Q: The target is a toxin from Flavobacterium: MKYRITEAAYNDLSDIYLYTFQNWSENQASKYFESIIEEIQLFSENPEKAKPMPKVGADFFYFRALSHYVFFKKNRETIEVVRILHKMMDFSQHLE
The starting antibody Fv, with heavy (HC) and light (LC) chains each numbered sequentially, is: VH: QVQLQESGPGLVKPSQTLSLTCSFSGFSHSKSYYRLGWIRQPSGKGLEWLAYIDQLDKTGYNPSLKSRLTISKDTSKNQVSLKITSVTAADTAVYFCARSQIKYIHYWGQGTLVTVSS VL: DIQMTQSTSSLSASVGDRVTITCRASQRIRFYLAWYQQKPGKAVKLLIYYTSQLHSGVPSRFSGSGSGTDYTLTISSLQQEDFATYFCQQVYSLPYTFGQGTKLEIK

A: Every structure and effect on binding here is a computed estimate, not a measurement.

Q: Should HC Y33→Q + LC S56→L bind worse than the start?

A: Yes, it is predicted to bind worse. HC Y33 rests against target I5, Y10, F33 and I37, a hydrophobic patch that polar glutamine probably suits poorly. LC S56 only grazes target E26. Neither replacement can be placed reliably.

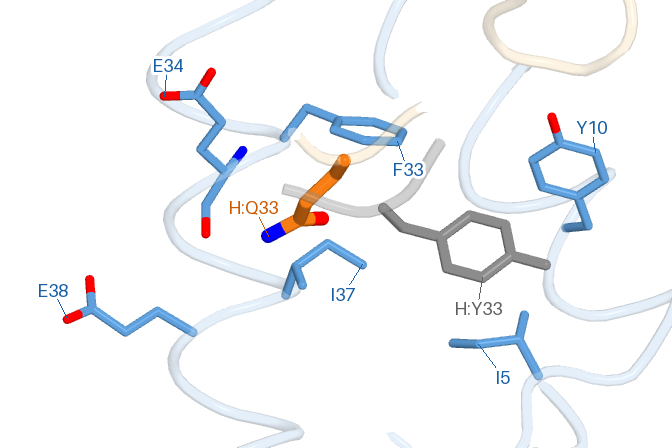
HC Y33→Q overlaid on the earlier pose, with the old side chain gray, the new one orange, and target residues including I5, Y10, F33 and I37 blue. The close-ups each come from a single predicted structure, whose polar contacts are dashed; the text goes by what most predictions agree on, which may be fewer bonds.

Q: Is HC I102→W + LC Y32→Q an improvement?

A: No, a predicted step backward, with an uncertain pose. Tryptophan may be too bulky where HC I102 meets target Y17 and F33. Glutamine may miss the hydrogen bonds LC Y32 makes to target D15 and the N11 backbone.

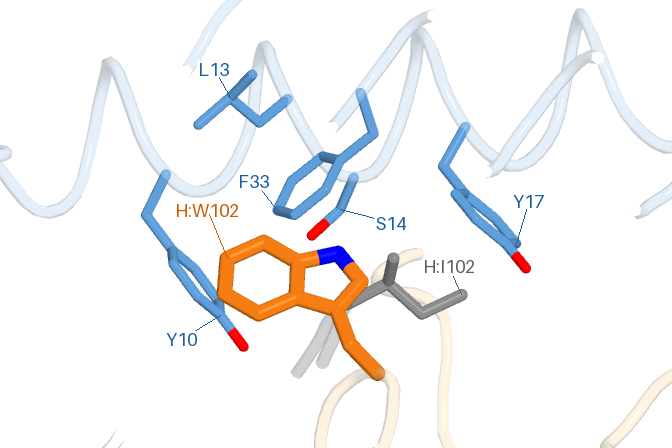
HC I102→W near target Y10, S14, Y17 and F33.

Q: What does HC K31→Y + HC K103→I do to affinity?

A: Predicted affinity decreases. HC K31 is peripheral, but HC K103 forms a salt bridge with target E7 and hydrogen bonds with N11 and the Y10 backbone. Isoleucine cannot supply that charge, a plausible cause, though the new contacts are unresolved.

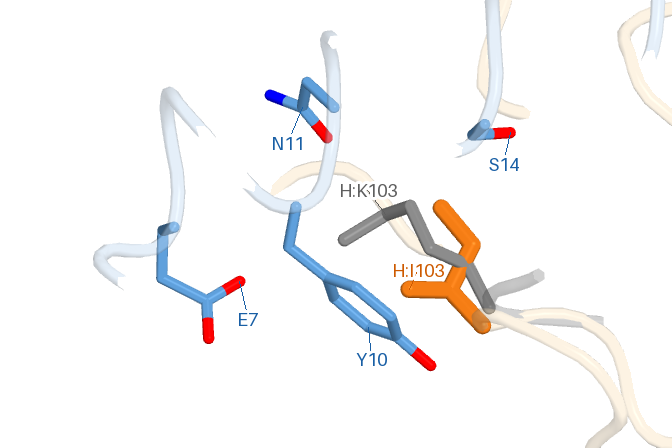
HC K103→I overlaid on the earlier pose, near target E7, Y10, N11 and S14.

Q: Is HC S32→N + LC Q53→N better, worse or the same?

A: Worse, by prediction. HC S32 lies against target E34, and LC Q53 against target L18. Asparagine enlarges the first and shortens the second, but without a dependable pose the cause is unclear.

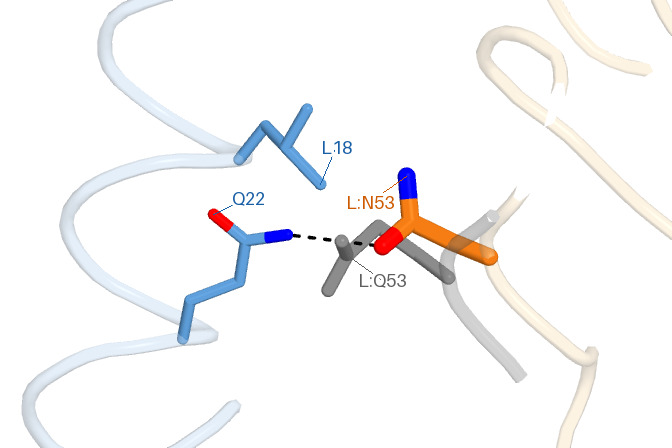
LC Q53→N near target L18 and Q22.

Q: Does HC S32→V + HC Y33→F retain, exceed or fall short of the starting binding?

A: It is expected to fall short. Both edits remove a hydroxyl, beside target E34 and the hydrophobic patch respectively. Keeping the ring at HC 33 does not secure a clear pose here, although either edit could be responsible.

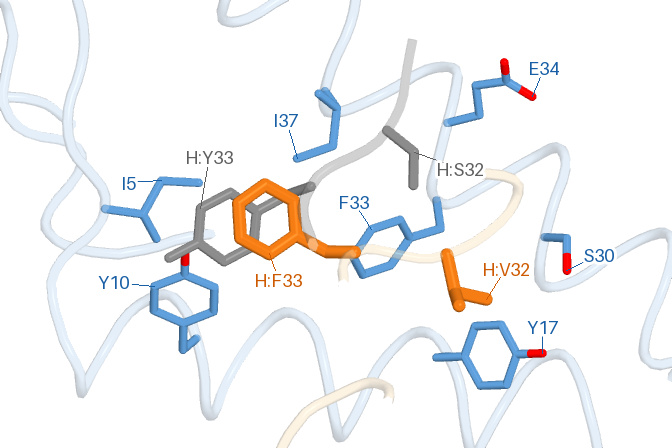
HC S32→V + HC Y33→F near target I5, Y10, F33, E34 and I37.

Q: Should HC Y33→V + LC Y49→F bind worse?

A: Yes, modelled binding is worse, and no pose is convincing. Valine probably covers less of target I5, Y10, F33 and I37 than tyrosine does. LC Y49, in the framework, only brushes target F21.

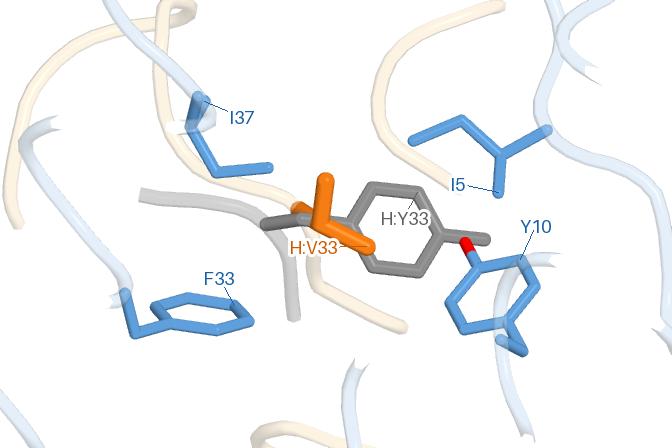
HC Y33→V near target I5, Y10, F33 and I37.

Q: Does HC K31→Y + HC R35→H improve on the start?

A: No, it is a computed setback. HC K31 skims target E34, I37 and E38, while HC R35 forms a salt bridge with target E7 and leans on Y10. Shorter, mostly neutral histidine probably cannot keep that bridge, though its placement is unknown.

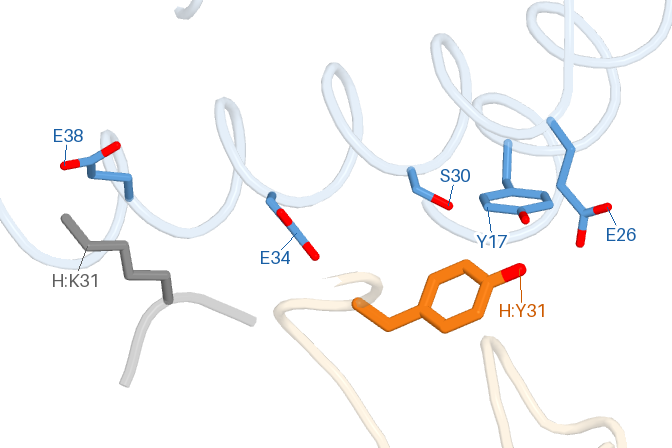
HC K31→Y overlaid on the earlier pose, near target S30, E34 and E38.

Q: How does HC Y33→I alone affect affinity?

A: Predicted affinity drops, and the pose becomes uncertain. This isolates HC 33: a hydrophobic side chain is apparently not enough, and the patch around target Y10 and F33 may prefer tyrosine's broad ring.

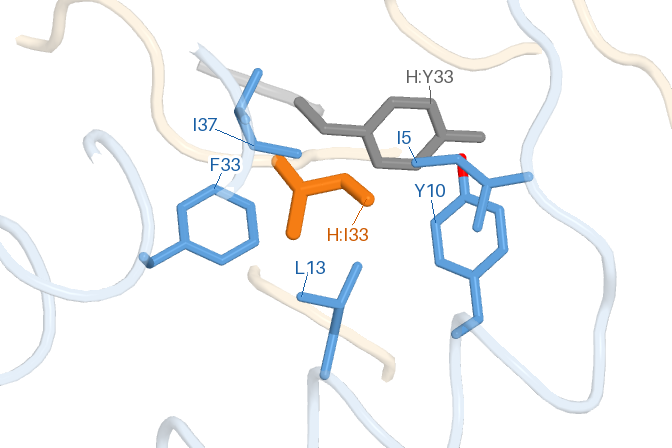
HC Y33→I near target I5, Y10, F33 and I37.

Q: Is HC L56→I + LC Y96→S better, worse or the same?

A: Far better, by prediction, and it replaces the start as the best design so far. HC 56 still touches target Y3 but loses its backbone hydrogen bond to R4. LC 96 loses its hydrogen bond to target E7. These contacts do not explain the gain, and neither edit can be credited alone.

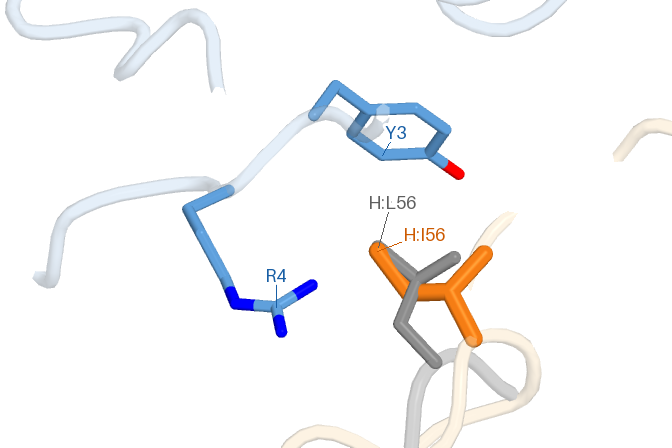
HC L56→I near target Y3 and R4.

Q: With both edits carried forward, does HC Q55→I + HC I102→Y retain, exceed or fall short of that binding?

A: It is predicted to fall far short, with no reliable pose. HC Q55 only grazes target Y3, whereas HC I102 nestles against target S14, Y17 and F33, with a backbone hydrogen bond to S14. Like tryptophan earlier, tyrosine may crowd this site.

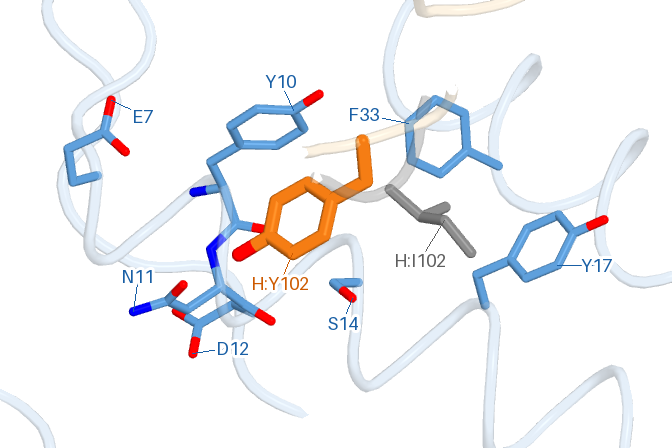
HC I102→Y overlaid on the earlier pose, near target Y10, S14, Y17 and F33.

Q: Should HC R35→Y + LC Y32→P bind worse than the best design so far?

A: Yes, far worse in the prediction, which leaves the pose unresolved. HC 35 loses the charge that pairs with target E7, and proline lacks the hydroxyl LC Y32 offers target N11 and D15. Either loss could matter.

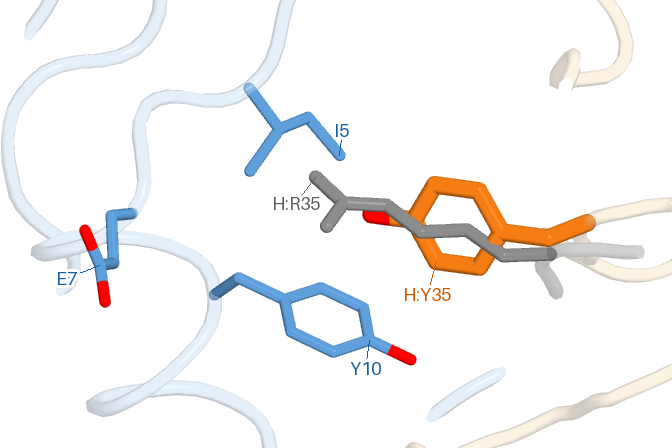
HC R35→Y near target I5, E7 and Y10.

Q: Is HC K103→V + LC L94→T an improvement?

A: No, a large predicted step backward, and the binder sits differently. The lysine's network with target E7, Y10, N11 and S14 gives way to a glancing valine contact with Y17. LC 94 also loses its contact with target E7. Those interactions may help hold the earlier orientation.

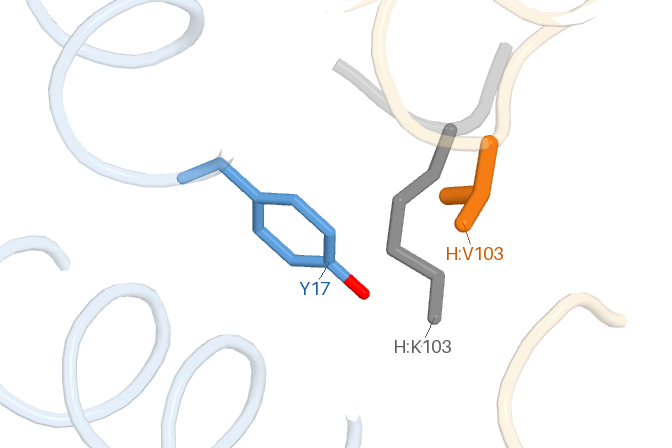
HC K103→V near target Y17, with the old binder overlaid on the new pose.

Q: What does HC R35→K + HC Y104→N do to affinity?

A: Computed affinity falls sharply, and the new contacts are uncertain. Lysine stays positive but lacks arginine's reach and flat end group, which may matter at target E7 and Y10. HC Y104 only brushes target S14, yet could support its own loop.

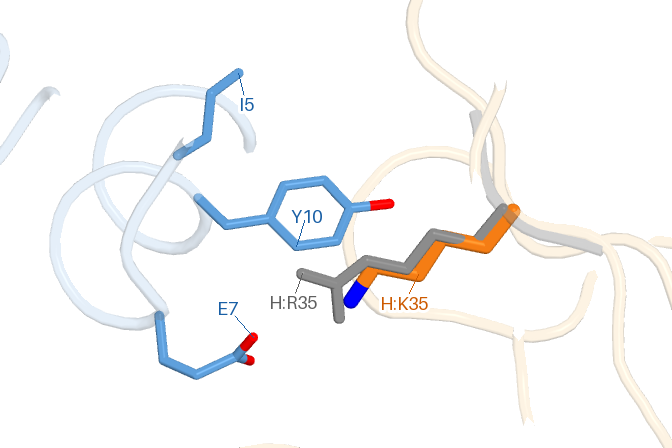
HC R35→K overlaid on the earlier pose, near target I5, E7 and Y10.

Q: Is HC R35→F + LC Y32→A better, worse or the same?

A: Worse, as modelled, and in another pose. HC F35 lies against target Y17, L18 and F21 instead of E7 and Y10, while LC A32 keeps no steady contact. The hydrophobic packing apparently does not repay the lost polar bonds.

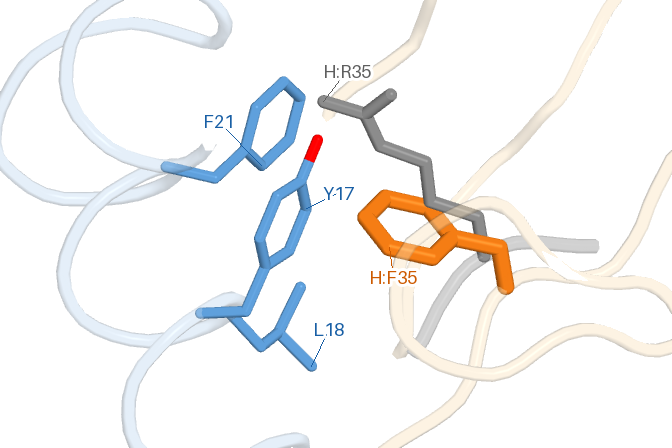
HC R35→F near target Y17, L18 and F21, with the old binder overlaid on the new pose.

Q: Does HC Q55→N retain, exceed or fall short of the binding of the best design so far?

A: It is predicted to exceed it, so the edit is kept. Glutamine scarcely touches target Y3, whereas asparagine hydrogen-bonds to it. The shorter side chain probably positions the same amide group better.

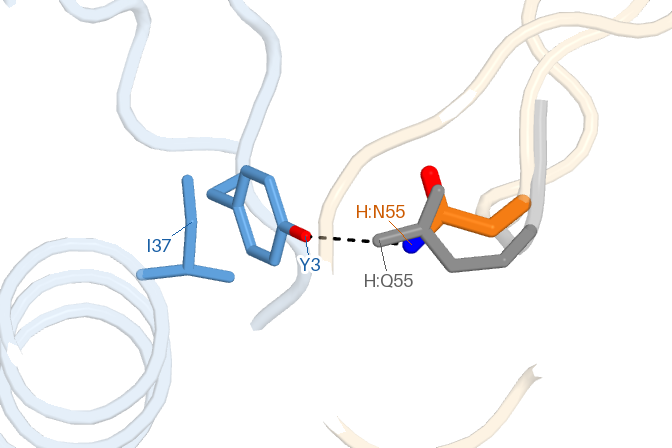
HC Q55→N near target Y3 and I37.

Q: On that design, should HC R35→Y alone bind worse?

A: Yes, it is expected to bind far worse, with no trustworthy pose. This isolates HC 35 and suggests that a neutral ring cannot replace arginine's salt bridge to target E7 and its packing against Y10.

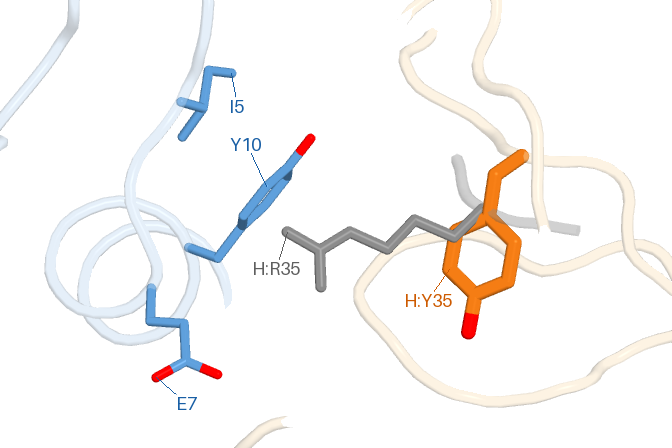
HC R35→Y near target I5, E7 and Y10.

Q: Is HC I56→Q + HC G60→Y an improvement on the best design so far?

A: Yes, a predicted improvement, and both edits stay. HC Q56 still rests on target Y3, adds a hydrogen bond to its backbone and regains the backbone bond to R4. HC Y60 lightly touches target I5 and E7, where glycine has no steady contact. Elsewhere, HC D57 gains a salt bridge with target K2, and HC Y33 reaches target Y3. Polar pairing along this target strand may explain the gain, but the edits are not separated.

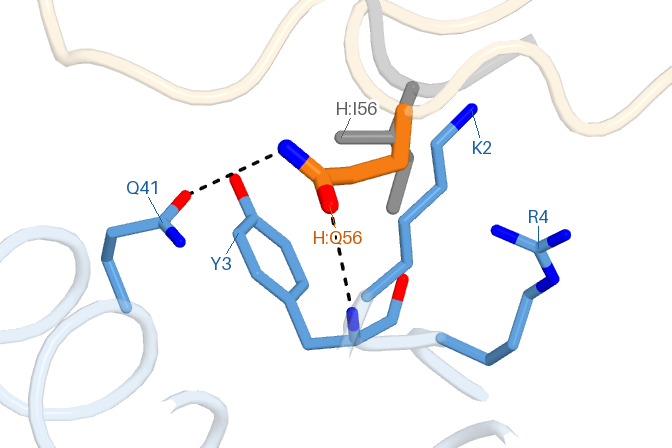
HC I56→Q near target K2, Y3, R4 and Q41.

Q: Which design is best overall?

A: The one carrying HC Q55→N + HC L56→Q + HC G60→Y + LC Y96→S. It is predicted to bind far better than the start, with a confidently modelled interface. Its sequence is: VH: QVQLQESGPGLVKPSQTLSLTCSFSGFSHSKSYYRLGWIRQPSGKGLEWLAYIDNQDKTYYNPSLKSRLTISKDTSKNQVSLKITSVTAADTAVYFCARSQIKYIHYWGQGTLVTVSS VL: DIQMTQSTSSLSASVGDRVTITCRASQRIRFYLAWYQQKPGKAVKLLIYYTSQLHSGVPSRFSGSGSGTDYTLTISSLQQEDFATYFCQQVYSLPSTFGQGTKLEIK

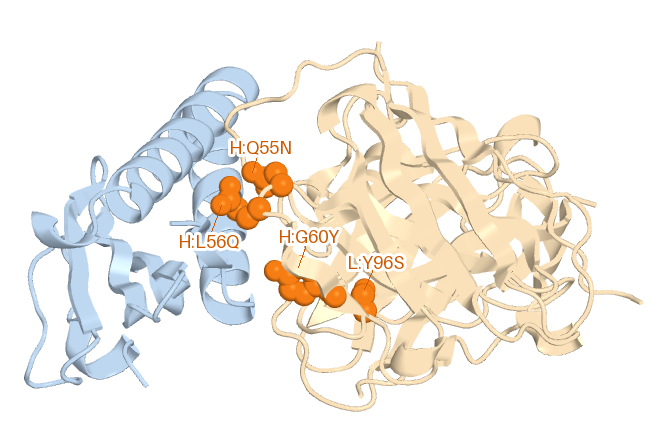
The final complex, with the target pale blue, the binder pale orange and side chains that differ from the start as orange spheres.

Q: What does this target want from a binder?

A: The predictions favor tyrosine at HC 33 over the target's hydrophobic patch, arginine at HC 35 against target E7, and asparagine at HC 55 bonding to target Y3. Single edits support all three.

Paired edits point, less firmly, to lysine at HC 103 for target E7 and N11, compact isoleucine at HC 102 for target Y17 and F33, tyrosine at LC 32 for target N11 and D15, and glutamine at HC 56 for the target strand. The predictions argue against shrinking HC Y33, putting large rings at HC 102, or removing the positive charges around target E7.